# Fitting a minibinder to a DNA alkylation repair protein

The target is a DNA alkylation repair protein from Micrococcaceae, possibly just one domain of it. The site is a mostly helical surface near its N-terminus, where hydrophobic and charged side chains mix.

Target sequence: MTGEFAIRRLLAADLDRALAVVRTWTAHPDEHVRRLASEGTRPYLPWAVRVPALRARPAATIPLLDALYRDPHEYVRRSVANHLNDLARHAPDAVLETAAGWLAEPDANTAWVVRHGLRTLVKKANPGALALELQINGIRSGHTEFMVEAET

Starting binder, 68 residues: SEELKKWGEKFKKALDKDPEEGQKVFEEFMDYLEKKGKKKMTKEELELLEKMVIKLVKKEPKIEKKNQ

Modelled complex:
Amino acid sequence: MTGEFAIRRLLAADLDRALAVVRTWTAHPDEHVRRLASEGTRPYLPWAVRVPALRARPAATIPLLDALYRDPHEYVRRSVANHLNDLARHAPDAVLETAAGWLAEPDANTAWVVRHGLRTLVKKANPGALALELQINGIRSGHTEFMVEAET
Amino acid sequence: SEELKKWGEKFKKALDKDPEEGQKVFEEFMDYLEKKGKKKMTKEELELLEKMVIKLVKKEPKIEKKNQ
Repeated sequence: MTGEFAIRRLLAADLDRALAVVRTWTAHPDEHVRRLASEGTRPYLPWAVRVPALRARPAATIPLLDALYRDPHEYVRRSVANHLNDLARHAPDAVLETAAGWLAEPDANTAWVVRHGLRTLVKKANPGALALELQINGIRSGHTEFMVEAET
Repeated sequence: SEELKKWGEKFKKALDKDPEEGQKVFEEFMDYLEKKGKKKMTKEELELLEKMVIKLVKKEPKIEKKNQ
């Protein structure tokens, strides 16, 4: 009964055009609209209208997540992390590539977003996910700060 | 178009009464578009749908968490 139900109907009707519209929402000033861009396009919402085309094209929403992973609001970042985790079911390699890219361009919240987004792959002992977890531990110890200053 | 203006007015009137009434008009409009057969949505139809979704999100009650 929310904007999530409404956007799911639109995605089901014409996925590519709906995603193009939703892409413009990633820059919207209202955090509820930005969150909807991520939350409404999740492939696995338990009680929402199904959108089979999202499951068939698991990487189609990655550009939305790329735009939002450094969002200033935790409300948005939590949806991004959960969305990334959803993608692990059908696109584990795309998830790993995406997470690695975010860790190359991080902010103070990015380690949490990646750790939360990889939780299913980590629980399954996916080797790429475990390697990224080790990289995250280096960032938390200040390792990344030292390396950046040494290179400048 | 004149038909899209009618849908927009019906939606705005319903939304002003109650967010759930607005949601119902949105669903009715989607049903109408699906009955048009296999035609793709026009740019105007898509723009109206976008406005409806954004207004539904903005009018949705924000329930305060009690653990604040």

Every structure and binding effect here is predicted by computation, not measured in a laboratory. In each round, a script edits the incumbent, the best binder so far. Edited residues always belong to the binder.

## Helices 2 and 3

Problem: Round 1 edits Phe26 to Tyr. Phe26 rests on target Ala6 and Arg9. Is the variant predicted to retain less affinity than the incumbent?

Solution: No, it retains about the same, and the incumbent stays. Tyr26 hydrogen-bonds to the backbone of target Ala6 but leaves Arg9, probably an even trade.

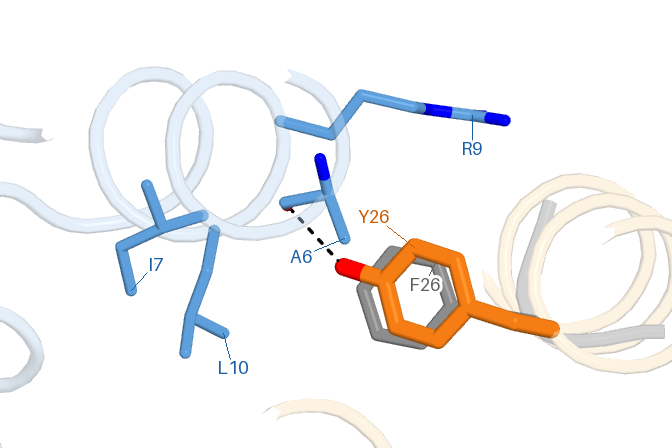
Phe26 to Tyr beside target Ala6 and Arg9, with the old side chain gray, the new one orange and target residues blue. Dashes in these pictures mark polar contacts in a single prediction; a bond that most other predictions lack is treated as absent in the text.

Problem: Round 2 edits Phe26 to Asn, Val57 to Ala and Lys58 to Arg. Phe26 lies on target Ala6 and Arg9, Val57 on His32 and Leu36, and Lys58 on Asp30. What happens to predicted binding?

Solution: Nothing notable, so the edits are dropped. Asn26 and Ala57 only graze the target, while Arg58 forms a salt bridge with target Asp30 and reaches Val33. New polar contacts may offset the lost packing.

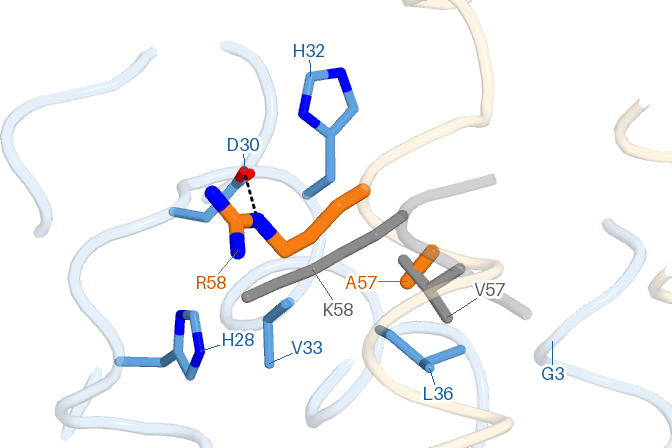
Lys58 to Arg and Val57 to Ala near target Asp30, His32, Val33 and Leu36.

Problem: Round 3 edits Val57 to Tyr on its own. The valine sits against target His32 and Leu36. Does this raise predicted binding?

Solution: It doesn't; it lowers it. Tyr57 keeps both partners, adds target Gly3 and hydrogen-bonds to Tyr75. Those gains don't explain the decline, though the ring may be too bulky here.

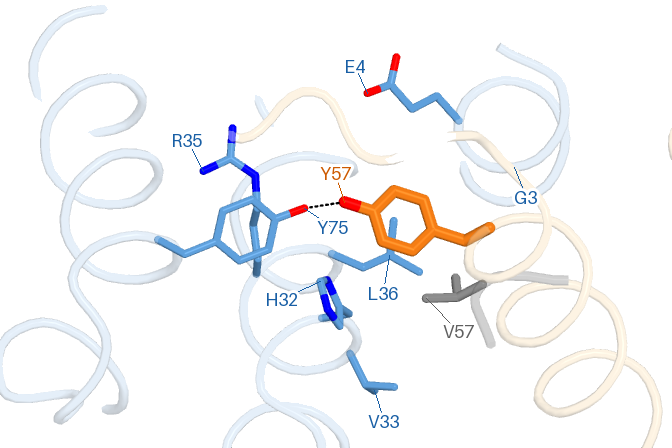
Val57 to Tyr among target Gly3, His32, Leu36 and Tyr75.

## Around target Arg9 and Leu10, and along the binder's tail

Problem: Round 4 edits Lys40 to Ala, Leu46 to Glu and Lys62 to Asn. Lys40 brushes target Asp14 and Arg17, Leu46 covers Leu10, Arg17 and Val21, and Lys62 meets His32. Is predicted affinity lower than the incumbent's?

Solution: Yes, far lower, and the binder finds no reliable placement. Putting a charge against target Leu10 and Val21 is a plausible cause, but the edits cannot be separated.

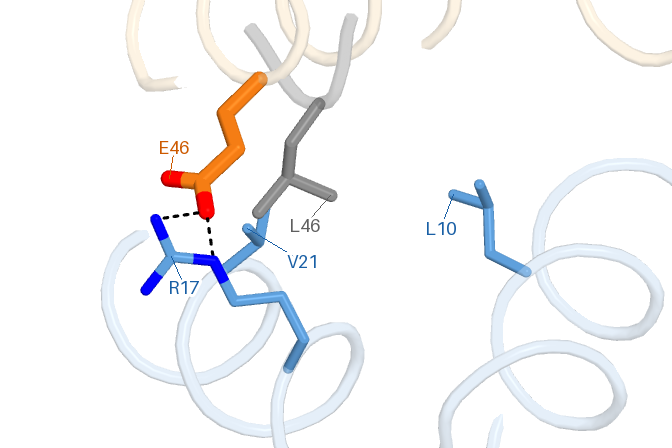
Leu46 to Glu by target Leu10, Arg17 and Val21.

Problem: Round 5 edits Leu49 to Gln. The leucine leans on target Leu10. What does this do to modelled binding?

Solution: It weakens it sharply, leaving the complex uncertain. A polar amide probably suits this greasy spot poorly, and may also unsettle the binder's own packing.

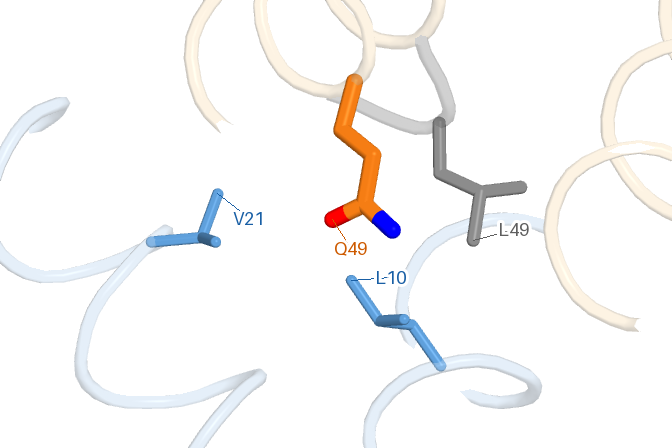
Leu49 to Gln near target Leu10 and Val21.

Problem: Round 6 edits Glu34 to Met. Glu34, like binder Glu27 and Asp31, forms a salt bridge with target Arg9. Does predicted binding rise?

Solution: It doesn't; it falls steeply, and no dependable arrangement emerges. Methionine cannot pair with arginine's charge, and the neighboring acids apparently cannot compensate.

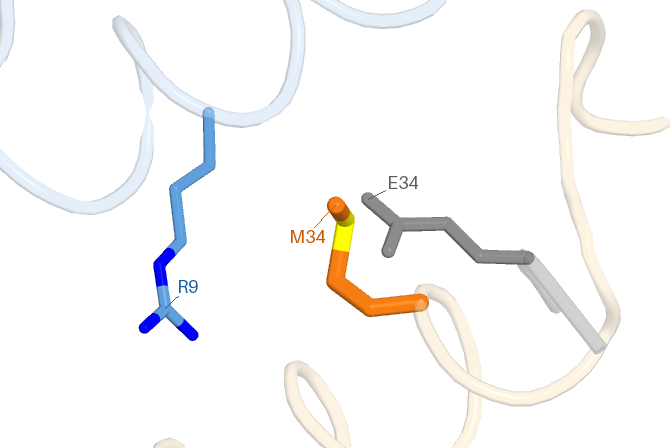
Glu34 to Met beside target Arg9.

Problem: Round 7 edits Glu60 to Asp in the binder's tail, where Glu60 touches target Thr2. Is the variant expected to retain less affinity?

Solution: Yes, it retains less. Asp60 only skims target Met1, Thr2 and Gly3, and binder Lys62 leaves target His32. The shorter side chain may reach poorly in this setting.

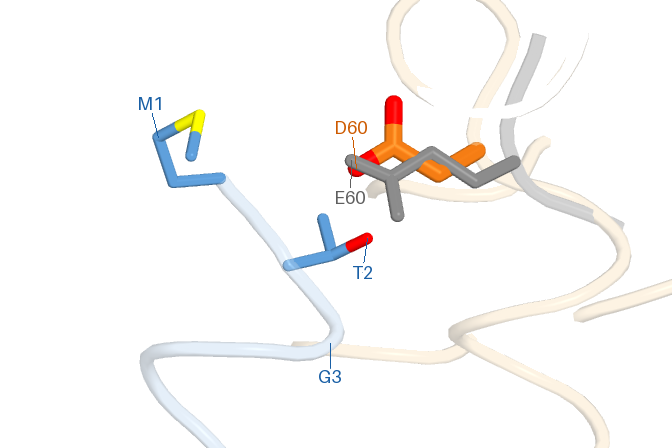
Glu60 to Asp near target Met1, Thr2 and Gly3.

Problem: Round 8 edits Glu34 to Tyr, Val53 to Thr and Leu56 to Lys. Glu34 pairs with target Arg9, Val53 contacts Ala6 and Trp25, and Leu56 grazes Ala6. How does predicted binding respond?

Solution: It weakens greatly, with no trustworthy docking. Losing Glu34 could be enough, given round 6, though the added polarity in helix 3 may contribute.

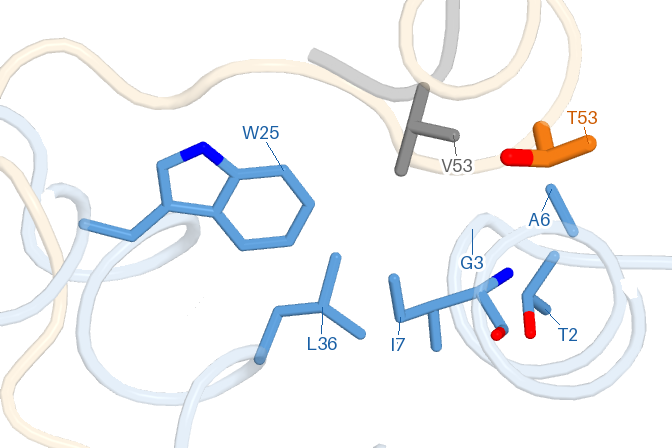
Val53 to Thr near target Ala6 and Trp25, with the variant overlaid on the earlier pose.

Problem: Round 9 edits Met30 to Gln, Glu34 to Leu and Leu49 to Phe. The first two meet target Arg9, and Leu49 meets Leu10. Does computed binding improve?

Solution: It doesn't; it drops a long way. Gln30 hydrogen-bonds to the target's Ala6 backbone, Leu34 lies over Arg9, Leu10 and Ala13, and Phe49 adds Ile7. But the binder shifts, and both its Glu27 and Glu34 salt bridges are gone, a loss the new contacts seemingly cannot repay.

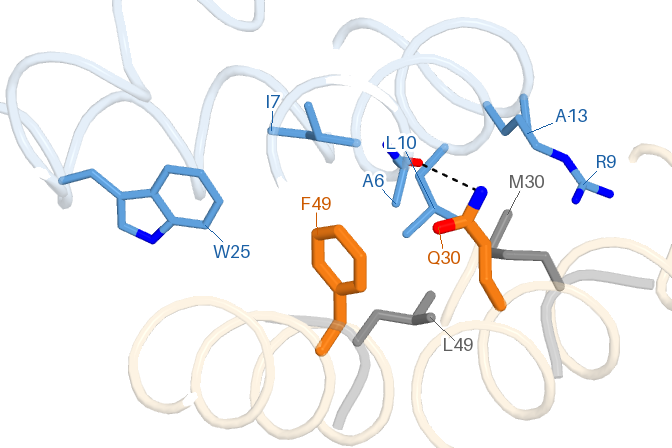
Met30 to Gln and Leu49 to Phe around target Ala6, Ile7, Arg9 and Leu10.

## The target's N-terminus and the Trp25 patch

Problem: Round 10 edits Lys62 to Ile. The lysine lies against target His32. Is predicted affinity below the incumbent's?

Solution: Yes, it is lower. Ile62 leaves target His32 and makes only glancing contact with Tyr75. Its short, beta-branched shape may fit this loop poorly.

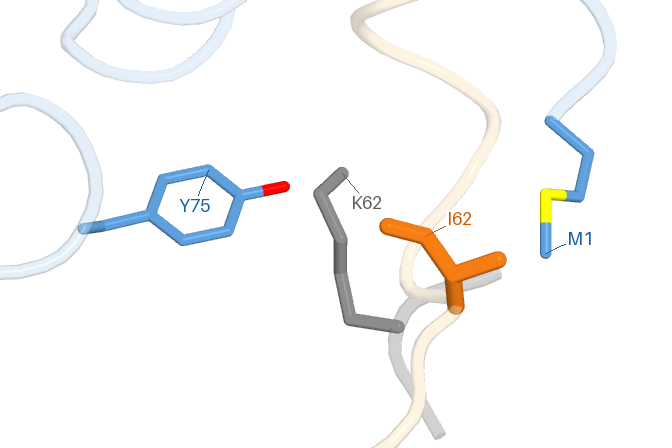
Lys62 to Ile near target Met1 and Tyr75, with the old binder overlaid on the new pose.

Problem: Round 11 edits Gln23 to Phe. Gln23 hardly touches target Thr2, Phe5 and Ala6. What does this do to predicted binding?

Solution: It strengthens it, and the variant becomes the incumbent. Phe23 settles firmly against those same residues, probably burying nonpolar surface that glutamine left exposed.

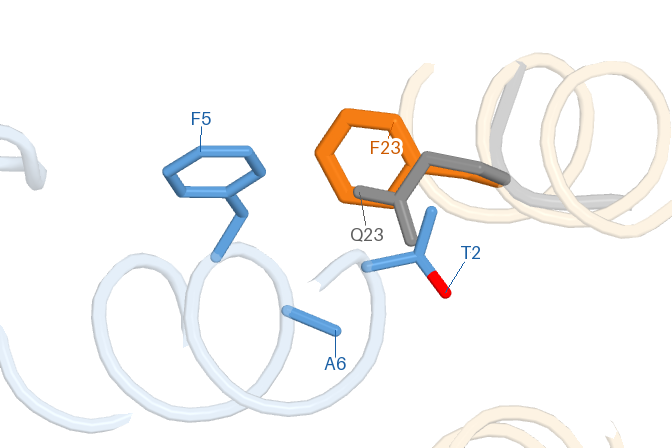
Gln23 to Phe against target Thr2, Phe5 and Ala6.

Problem: Round 12 edits Lys62 to Tyr, again replacing the side chain on target His32. Does modelled binding rise?

Solution: It doesn't; binding is flat, and Lys62 stays. Tyr62 contacts target Met1 and Arg35, and its backbone hydrogen-bonds to Tyr75. Binder Glu60 loses its hold on target Met1 and Gly3, perhaps cancelling the gain.

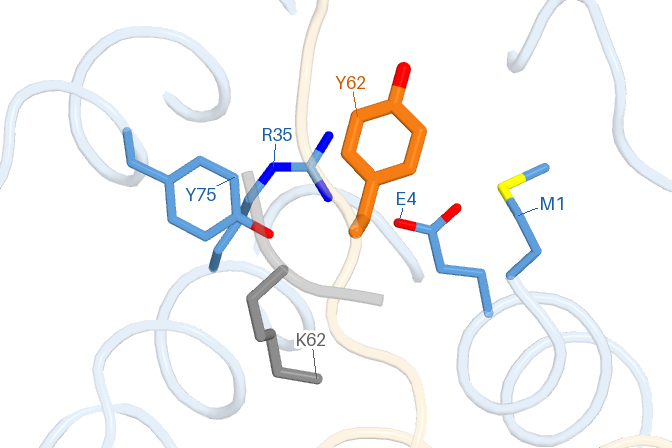
Lys62 to Tyr near target Met1, Arg35 and Tyr75, with the old binder overlaid on the new pose.

Problem: Round 13 edits Val53 to Ile, Lys58 to Ile and Glu60 to Asp. Val53 touches target Ala6 and Trp25, and Lys58 touches Asp30. In this incumbent, Glu60 rests on target Met1 and hydrogen-bonds to Thr2 and Gly3. Is the variant predicted to retain less affinity?

Solution: No, it holds more, and all three edits carry forward. Ile53 adds target Ile7 and Leu10, Ile58 adds Val33, and Asp60 keeps the hydrogen bonds to Thr2. Fuller hydrophobic packing is a likely reason, but no single edit can claim the credit. Asp60 was unfavorable in round 7, so it may be a passenger or depend on its surroundings.

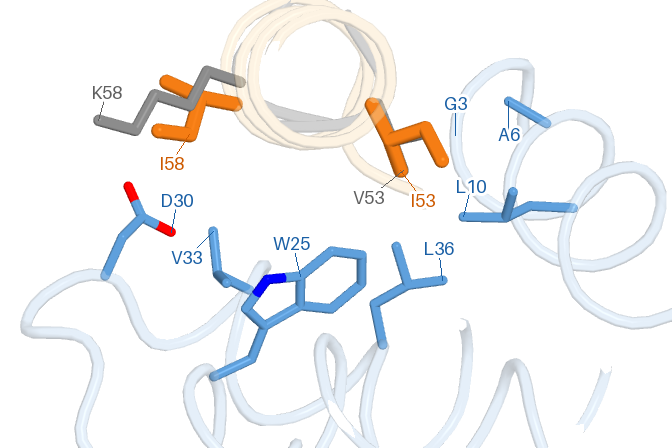
Val53 to Ile and Lys58 to Ile near target Ala6, Leu10, Trp25, Asp30 and Val33.

Problem: Round 14 edits Ile53 to Thr. The isoleucine spans target Ala6, Ile7, Leu10 and Trp25. What happens to computed binding?

Solution: It weakens. Thr53 loses target Leu10, as do binder Met41 and Leu46, although Phe26 and Leu49 pick it up. A smaller side chain bearing a hydroxyl probably fills this nonpolar hollow less well.

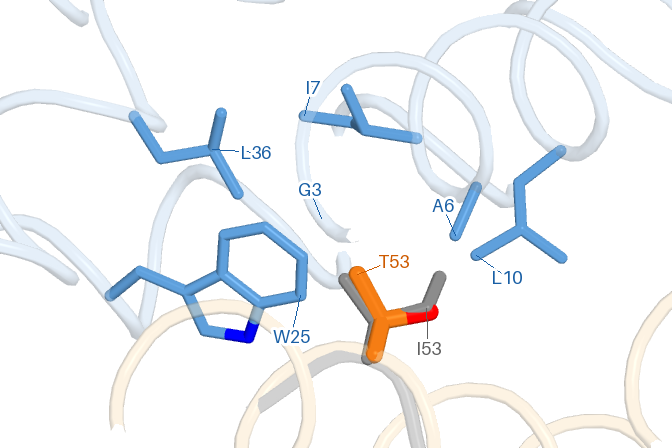
Ile53 to Thr among target Ala6, Ile7, Leu10 and Trp25.

Problem: Round 15 edits Glu27 to Lys, Glu50 to Phe and Ile58 to Leu. Glu27 pairs with target Arg9, Glu50 lies on Val21 and hydrogen-bonds to Trp25, and Ile58 covers Asp30 and Val33. Does predicted binding increase?

Solution: It doesn't; it falls heavily. Phe50 extends to target Ile7, Leu10 and Ala18 but cannot keep the hydrogen bond. Lys27 brings a like charge toward target Arg9, and Leu58 loses Val33. Any of these could contribute.

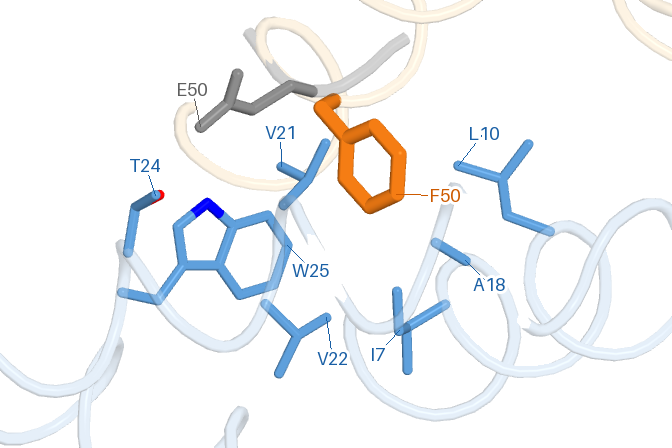
Glu50 to Phe near target Ile7, Leu10, Ala18, Val21 and Trp25.

## Target Arg9 and the rim by Tyr75

Problem: Round 16 edits Met30 to Phe. The methionine lies along target Arg9. Is the variant expected to retain less affinity?

Solution: No, it retains about the same, so Met30 stays. Phe30 also reaches target Leu10 and Ala13. There seems to be room for a ring, but little reward.

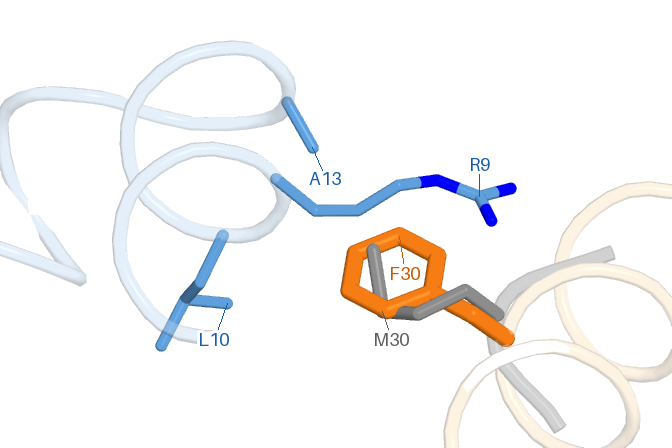
Met30 to Phe beside target Arg9, Leu10 and Ala13.

Problem: Round 17 edits Lys62 to Leu. Lys62 now touches target Met1, sits near the like-charged Arg35 and hydrogen-bonds through its backbone to Tyr75. What does this do to predicted binding?

Solution: Nothing notable, and the incumbent stands. Leu62 contacts target Met1 and Glu4 and keeps the backbone bond. That bond, also seen with tyrosine but not isoleucine, may matter more than charge.

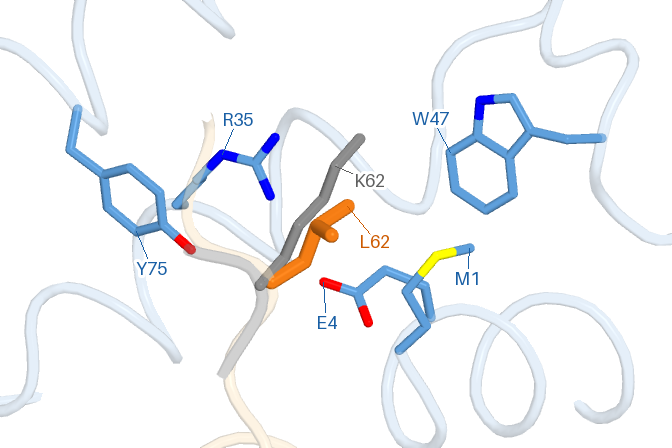
Lys62 to Leu near target Met1, Glu4, Arg35 and Tyr75.

Problem: Round 18 edits Glu34 to Asp, Met41 to Asp and Leu56 to Thr. Glu34 pairs with target Arg9, Met41 covers Leu10 and bonds through its backbone to Arg17, and Leu56 skims Thr2, Gly3 and Ala6. Does modelled binding rise?

Solution: It doesn't; it is much lower. Both aspartates pair with target Arg9, Thr56 makes no lasting contact, and the binder shifts, pulling Phe23 off target Phe5 and Ala6. Extra acid apparently cannot replace the original packing.

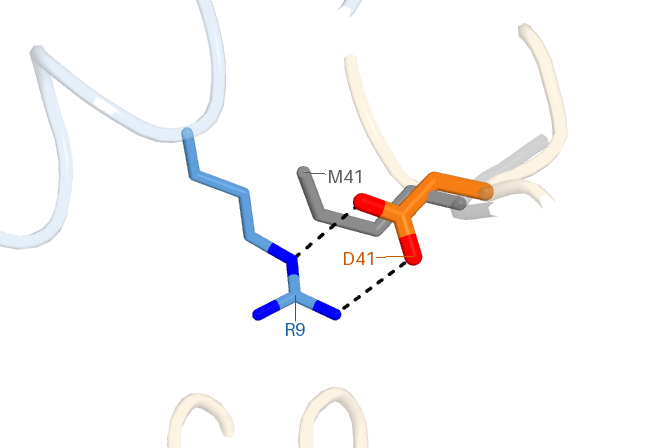
Met41 to Asp beside target Arg9, with the old binder overlaid on the new pose.

Problem: Round 19 edits Pro19 to Ile, Ile54 to Phe and Glu64 to Trp. Pro19 brushes target Thr2, Ile54 rests on Trp25, and Glu64 forms a salt bridge with Arg78. Is predicted affinity lower than the incumbent's?

Solution: Yes, far lower, and no convincing complex forms. Crowding at target Trp25, the lost salt bridge or a disturbed binder fold could each be responsible.

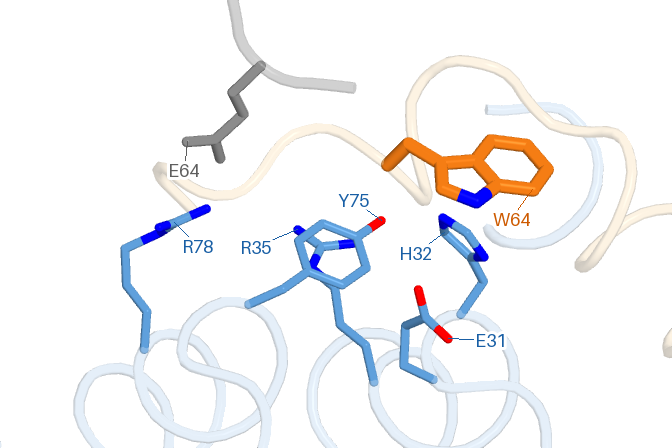
Glu64 to Trp near target Arg35, Tyr75 and Arg78, with the variant overlaid on the earlier pose.

## The whole interface

The best design comes from round 13 and carries Gln23 to Phe, Val53 to Ile, Lys58 to Ile and Glu60 to Asp. Its interface is confidently modelled, and its predicted binding is far better than the starting binder's.

Final sequence: SEELKKWGEKFKKALDKDPEEGFKVFEEFMDYLEKKGKKKMTKEELELLEKMIIKLVIKDPKIEKKNQ

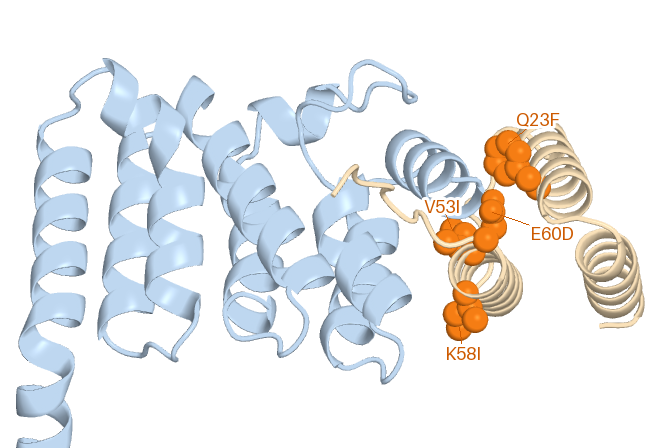
The final complex, with the target pale blue, the binder pale orange and the side chains that differ from the start as orange spheres.

The predictions favor acids at binder positions 27, 31 and 34 around target Arg9, with the clearest evidence for Glu34. They also favor nonpolar cover: Phe23 on target Phe5 and Ala6, Ile53 between Leu10 and Trp25, and leucine at 49. Binder Met41, Leu46, Ile54 and Ile58 extend that cover, and Glu50 hydrogen-bonds to target Trp25, though none of these was edited alone. In the tail, binder Asp60 meets target Thr2, and Glu64 pairs with target Arg78.

Binder position 26 accepts Phe or Tyr, 30 accepts Met or Phe, and 62 accepts Lys, Tyr or Leu. The predictions argue against removing the charge at 34, polar side chains at 49 or 53, tyrosine at 57 and isoleucine at 62. They give extra contacts little reward when an existing salt bridge or hydrogen bond is the price.